Mutating a minibinder against an Lrp/AsnC family regulator

The target was an Lrp/AsnC family transcriptional regulator from Actinomycetes.

Target sequence: MEIDDLDRRIIDQLRVDGRRSFGEIGRSVGLSEASVRARYGRLQRRGVLQVVGMTDARLLGEVEVHLAIRVQRVPLAFVARELSRLAEVRYVASCVGPYDLITDVRCRDLAHLAELLTERVRRINGVEYAEALTVLEVVKDTYLWAGFRDVTPTAAERILPR

Starting binder sequence: GVEVTSEFRDRRAVARLRGAGRVKEIEAYADPIREEGDHVRYRVRIRIRERSGFRINIIDYVRVPRSEAESLAEQIVAFIRKHILKQ

A model of the two together, with the target as the first chain:
């Protein structure tokens, strides 16, 4: 997927403040509001950019849980899809390591987590093992990283995600 | 039919349950991590092995009033019966 320098500037504005208006962004990057809106729409449709409200689970009286899953005897994509249907599951990724899938989950409490695992995750064909780690404290959340800052990597330079 | 052992010793709670239908064995451990005023924070580990081969390891943290710490093993058993075994 190709994004140009103006797209990068728009992303940088919204990484700082997701409520920034298209008019404000346009004044900052030298584009009309309509041009910014069109570019934002394209970035959003292509999945490059998403603007959402974020909440802190502990302040809402909830728990955040990382769930690591090992899969046996069925396609990994099947288990990933079934997990994605659970409303408590906010993120599902396949991975390389001792587990096949990792997830982020939000539950009300330990009883909710136990029910989710023993009744619903258990019923997904192919789940061999589930490990649930409750987040005690979020020490760093990096969604406010530095942005692009005039760094343009060449095709050969990126082998790790940021 | 569920065979249950539980104890609280050396500030640690341990519970084991066996033979509950689909569940072959549940082992639970609660270890104190930190004093927090009139509460103690425990790391709780619940390991479930089902006869089907499915396994679950739940790791969580709970804050328990200091006055209730000695009954923690019994509280863990009650939790397992109610929310995991549905008894």
């Amino acid at each position: 997927m190709e994004i140009d320098d103006l797209d990068r500037r728009i992303i940088d504005q919204l990484r700082v403040d997701g409520r920034r208006s298209f008019g404000e962004i346009g004044r900052s990057v030298g584009l009309s509001e309509a041009s910014v809106r069109a570019r934002y729409g394209r970035l959003q449709r292509r999945g490059v950019l998403q603007v959402v409200g974020m909440t802190d689970a502990r302040l809402l009286g909830e728990v955040e849980v990382h769930l690591a899953i090992r899969v046996q005897r069925v396609p990994l994509a099947f288990v990933a899809r079934e997990l994605s249907r659970l409303a408590e599951v906010r993120y599902v990724a396949s991975c390389v390591g001792p587990y096949d899938l990792i997830t982020d989950v939000r539950c009300r409490d330990l009883a909710h987590l136990a029910e989710l695992l023993t009744e619903r995750v258990r019923r997904i064909n192919g789940v061999e093992y589930a490990e649930a780690l409750t987040v005690l404290e979020v020490v760093k959340d990096t969604y406010l990283w530095a942005g692009f800052r005039d760094v343009t990597p060449t095709a050969a330079e990126r082998i790790l995600p940021r | 039919g569920v065979e249950v052992t539980s104890e609280f010793r050396d500030r640690r709670a341990v519970a084991r349950l066996r033979g509950a239908g689909r569940v072959k064995e549940i082992e639970a451990y609660a270890d104190p991590i930190r004093e927090e005023g009139d509460h103690v924070r425990y790391r709780v580990r619940i390991r479930i092995r089902e006869r089907s081969g499915f396994r679950i390891n739940i790791i969580d943290y709970v804050r328990v009033p200091r006055s209730e710490a000695e009954s923690l093993a019994e509280q863990i058993v009650a939790f397992i019966r109610k929310h995991i075994l549905k008894q």

Binding was never measured; all structures and effects described here were computed predictions.

The first mutant, R22Y, was predicted to be neutral relative to the starting binder, which served as the reference. In a binder loop, R22 formed a salt bridge with target E119 but also lay against the like-charged target R122. Tyrosine kept the R122 contact and gave up both charge interactions, so the lost attraction and the relieved repulsion may have cancelled. The mutation was not kept.

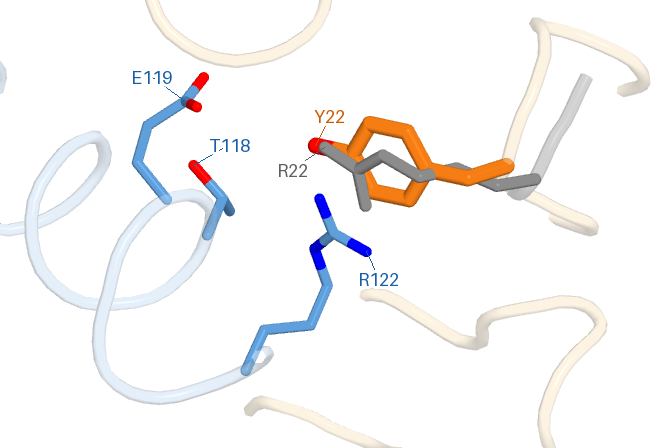
Binder R22Y, with the old side chain in gray, the new one in orange and target T118, E119 and R122 in blue. Throughout, dashed lines are the polar contacts of just the one model drawn; a bond that most other predictions lack is treated as absent in the text.

I48V/N57F was expected to reduce affinity sharply. Binder I48 had only grazed target T118, whereas binder N57 sat in the strand that paired with the target, hydrogen bonding backbone to backbone with target A130 and A132 and resting against Y129. The mutant could not be placed reliably on the target. A bulky ring may have fitted poorly at 57, or the smaller valine may have loosened the binder's fold.

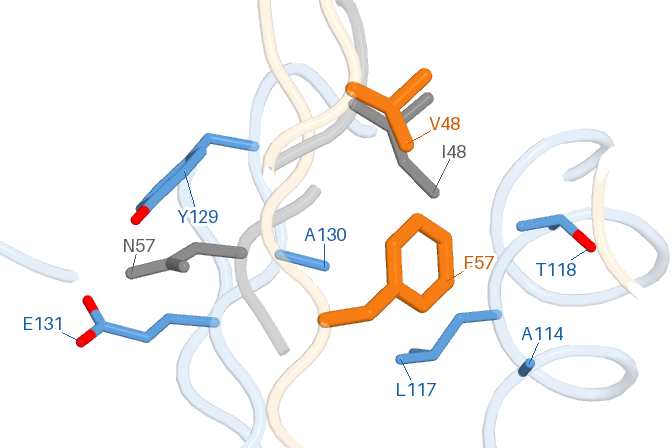
Binder I48V/N57F, overlaid on the reference pose, with target A114, L117, T118, Y129, A130 and E131.

N57Y/I84T was predicted to be strongly deleterious, and its binding mode was uncertain. It put an aromatic ring beside target Y129 and a smaller, polar side chain at binder helix position 84, where isoleucine had touched target A114. Either mutation could have been responsible.

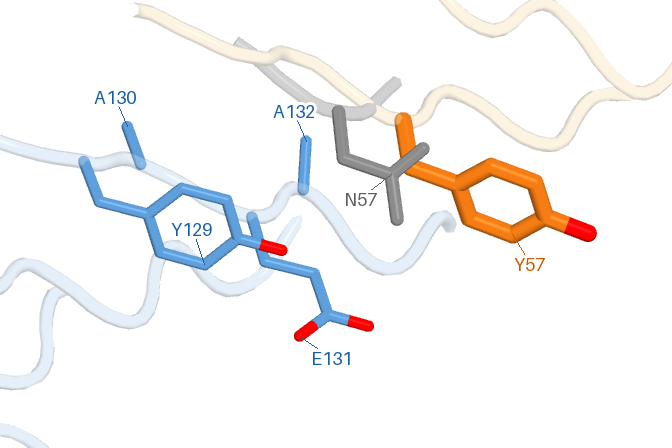
Binder N57Y with target Y129, A130, E131 and A132.

For F54D/N57P, a large loss of affinity was predicted, with no dependable complex to inspect. In the reference, binder F54 lay against target R122, V127 and E128, and aspartate replaced its broad nonpolar face with a small charged group. Proline at 57 lacked the amide hydrogen used in strand pairing. Both were plausible causes.

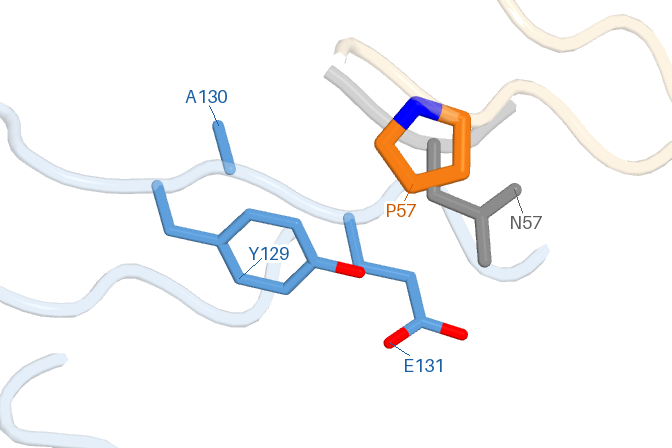
Binder N57P with target Y129, A130 and E131.

F54W was expected to reduce affinity. Tryptophan stayed against target R122 and hydrogen bonded to the backbone of V127, but lost phenylalanine's packing with V127 and E128. Further along the strand, binder I56 exchanged target T118 for A130, and binder N57 lost contact with target Y129. The larger ring seemed to unsettle its neighbours by more than a hydrogen bond could repay.

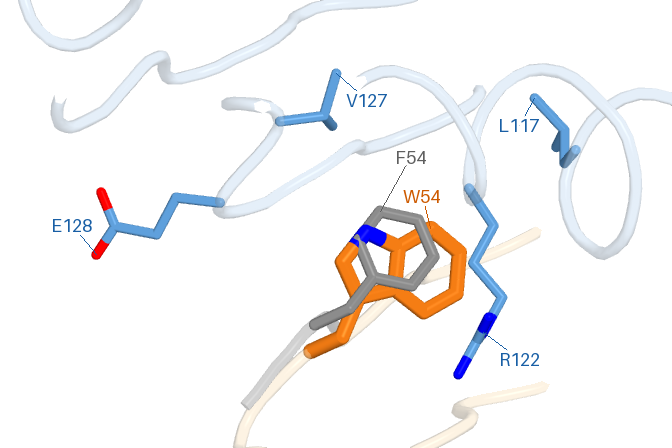
Binder F54W with target L117, R122, V127 and E128.

The prediction for F54N/I59V was strongly deleterious. Binder I59 had lain against target L133 while its backbone paired with A132 and T134, so the mutant removed nonpolar surface near both ends of the pairing strand. Its modelled position was too uncertain to show which contacts survived.

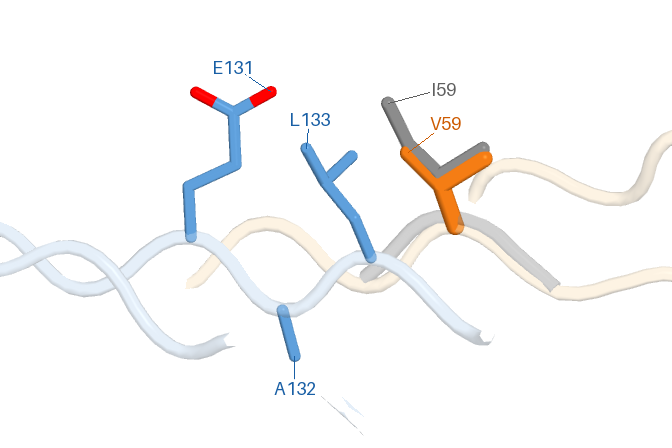
Binder I59V with target E131, A132 and L133.

F54N alone was predicted to be deleterious, though less severely than the double mutant, and it also lacked a trustworthy placement. With both a small amide and a larger indole faring worse, the site beside target V127 appeared to suit phenylalanine's size and nonpolar character.

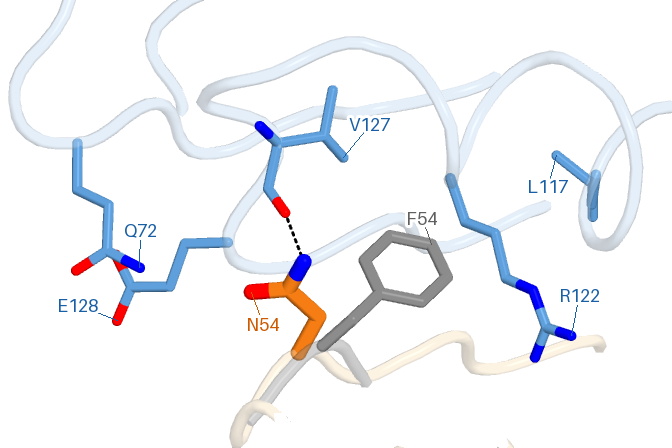
Binder F54N with target Q72, L117, R122, V127 and E128.

I84A was expected to reduce affinity greatly. No reliable complex emerged, but alanine was probably too short to reach target A114 as isoleucine had. The large effect for so modest a contact suggested that I84 might also brace the binder's helix against the rest of its fold.

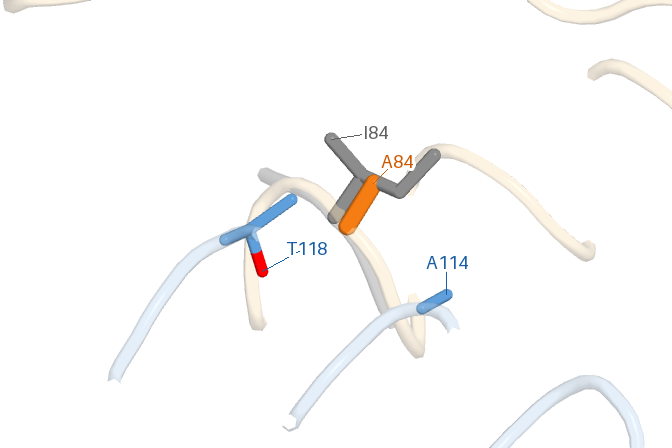
Binder I84A with target A114 and T118.

E50D/F79V was predicted to be highly deleterious, leaving the arrangement of the chains unresolved. Binder E50 had formed a salt bridge with target R122, and F79 in the binder helix had covered target L110, A111 and A114. Shorter side chains could have strained the bridge or left a gap between the helices, and the two effects were not separated.

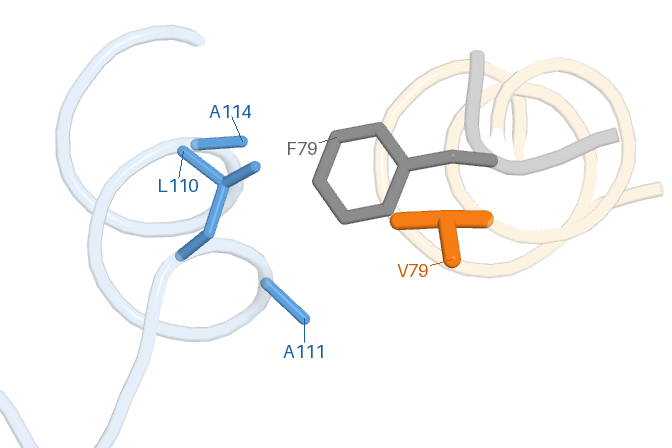
Binder F79V with target L110, A111 and A114.

A steep drop in affinity was expected for R55L/I56F, whose contacts could not be assigned with confidence. Leucine could not reproduce the salt bridge from binder R55 to target E128. Phenylalanine may also have crowded target L117 and T118, where binder I56 had fitted.

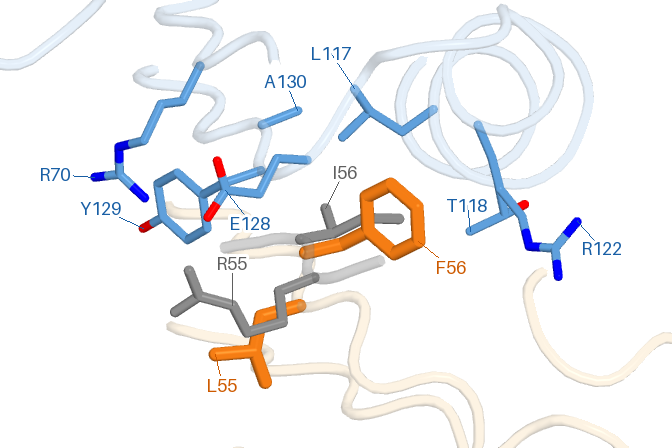
Binder R55L/I56F with target R70, L117, T118, R122, E128, Y129 and A130.

R22L/R55M was predicted to be deleterious. Binder M55 retained the backbone bonds to target E128 and A130 and the contact with Y129, and binder N57 gained a hydrogen bond to that tyrosine. However, binder L22 hardly reached target R122, and the salt bridges to target E119 and E128 were gone. Together these losses may have outweighed the relief of repulsion from target R70 and R122. The starting binder remained the reference.

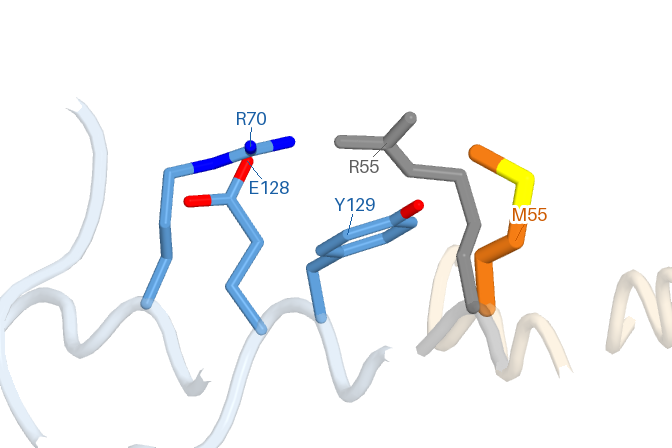
Binder R55M with target R70, E128 and Y129.

D60H was expected to enhance affinity. At this position in the binder's pairing strand, aspartate had contacted target L110 and hydrogen bonded to T134. Histidine preserved those interactions and also reached target V63. A largely uncharged ring probably suited these nonpolar neighbours better than a carboxylate, which is costly to remove from water. This mutant became the reference.

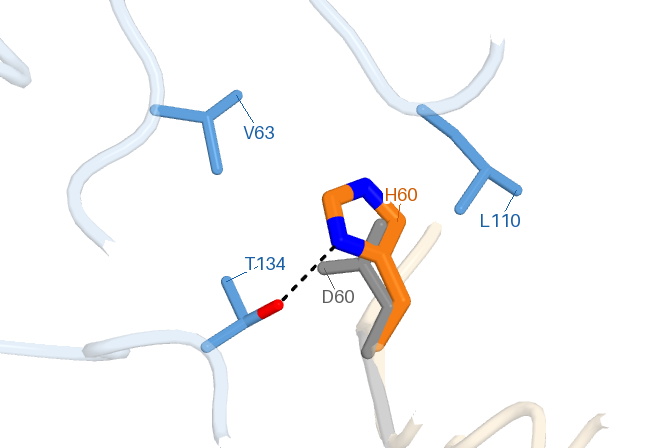
Binder D60H with target V63, L110 and T134.

Added to the D60H reference, K86N was predicted to be neutral. This binder loop residue went from leaning on target E119 to hydrogen bonding with it, apparently an even exchange. Lysine was retained.

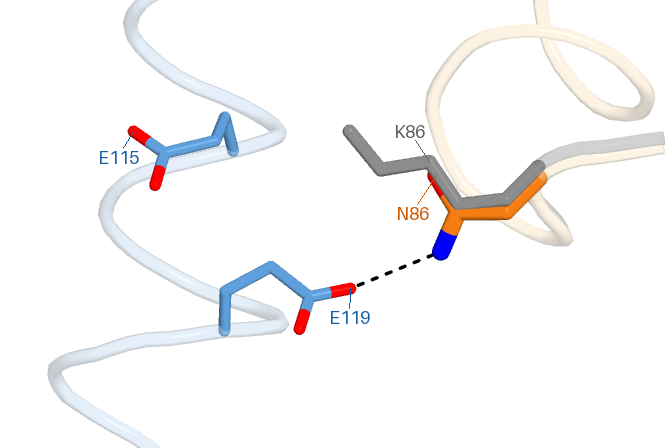
Binder K86N with target E115 and E119.

I59V alone was expected to leave affinity about the same. Valine maintained the backbone bonds to target A132 and T134 and still touched L133, consistent with one strand-favoring, branched residue standing in for another. It was not carried forward.

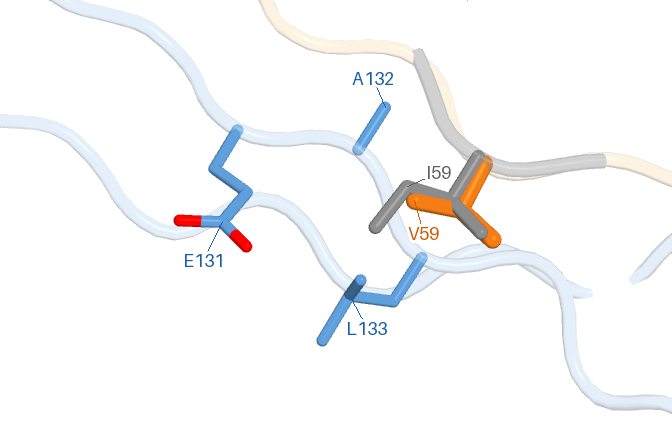
Binder I59V with target E131, A132 and L133.

No appreciable change in affinity was predicted for R22Q/E50Q. The salt bridges to target E119 and R122 disappeared, as did the repulsion between binder R22 and target R122. Both glutamines touched R122, and binder Q50 hydrogen bonded to the backbone of target T118. Binder F54 gained contacts with target V121, Y129 and A130, while binder F79 lost target A114. The gains and losses seemed to balance, and the reference stood.

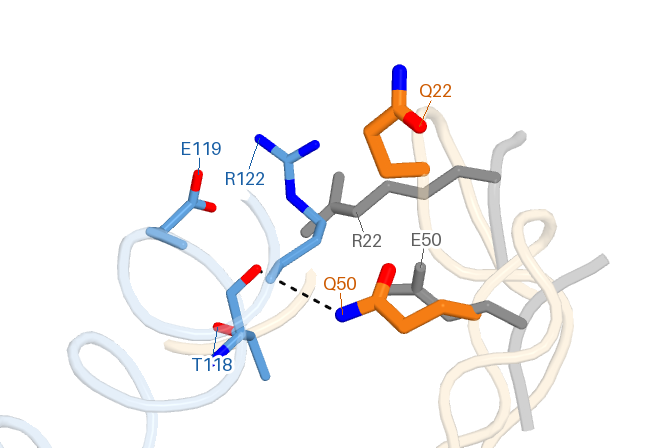
Binder R22Q/E50Q with target T118, E119 and R122.

F79Y/I84T was predicted to be severely deleterious and yielded no credible bound geometry. Both mutations added hydroxyl groups to the binder helix face that had met target L110, A111 and A114. Burying polar groups on this nonpolar patch was a likely cost, although neither mutation was tested alone.

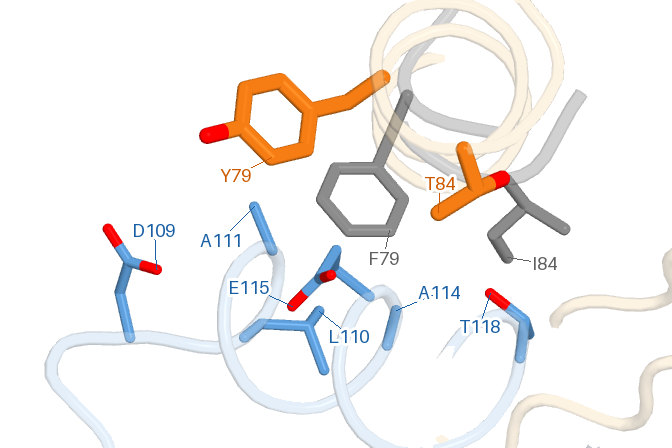
Binder F79Y/I84T with target D109, L110, A111, A114, E115 and T118.

I84P was expected to cause a major reduction in affinity. Proline only brushed target A114, and binder I58 and F79 both lost their contacts with that residue. Binder N57 gained packing and a hydrogen bond with target E131, evidently too little to compensate. Proline may have distorted the helix and, like alanine, lacked isoleucine's nonpolar reach.

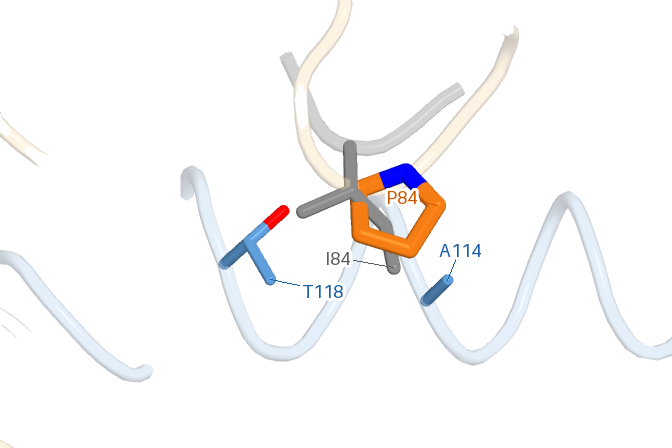
Binder I84P with target A114 and T118.

I59Y/Y61P was predicted to be beneficial. Binder Y59 kept the backbone bonds to target A132 and T134 and the contact with L133. Binder P61 lay against target T134 as well as L136, which Y61 had touched, while binder H60 lost its hydrogen bond to T134. Tyrosine may have covered L133 more fully, and proline may have stiffened the end of the strand, but the contacts did not clearly explain the gain or assign it to either. Both mutations were kept.

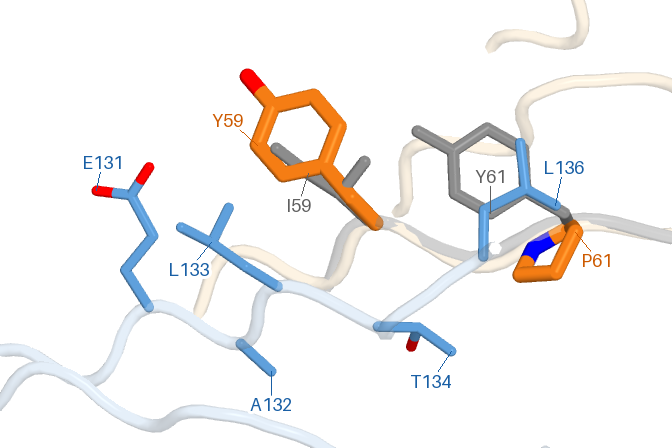
Binder I59Y/Y61P with target E131, A132, L133, T134 and L136.

The best design overall was I59Y/D60H/Y61P, which had a confidently modelled interface and was expected to enhance affinity greatly over the starting binder.

Final binder sequence: GVEVTSEFRDRRAVARLRGAGRVKEIEAYADPIREEGDHVRYRVRIRIRERSGFRINIYHPVRVPRSEAESLAEQIVAFIRKHILKQ

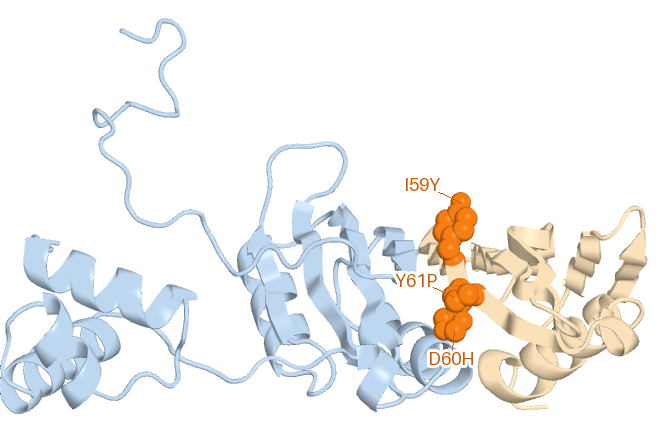
The final complex, with the target in pale blue, the binder in pale orange and the side chains of I59Y/D60H/Y61P as orange spheres.

Overall, the predictions favored a binder strand, residues 54 to 61, paired through the backbones of 55, 57 and 59 with target E128, A130, A132 and T134. Its side chains included phenylalanine at 54 against target V127 and isoleucines at 56 and 58 against target L117. The gains came at the strand's far end. Histidine was preferred to aspartate at 60, near target L110 and T134, although its contact with target V63 was absent from the final model. Tyrosine at 59 and proline at 61 were favored as a pair, over target L133 and L136.

The predictions also favored a binder helix with bulky nonpolar F79 and I84 over the patch formed by target L110, A111 and A114, with binder H83 alongside. Charge appeared less important at binder 22, 50 and 86, where some uncharged replacements were tolerated. The clearest changes to avoid were alanine or proline at binder 84 and tryptophan or asparagine at 54. Aromatic residues or proline at 57, replacement of R55, a larger residue at 56, valine or tyrosine at 79 and threonine at 84 appeared only in disfavored double mutants, so they warranted caution without being individually to blame.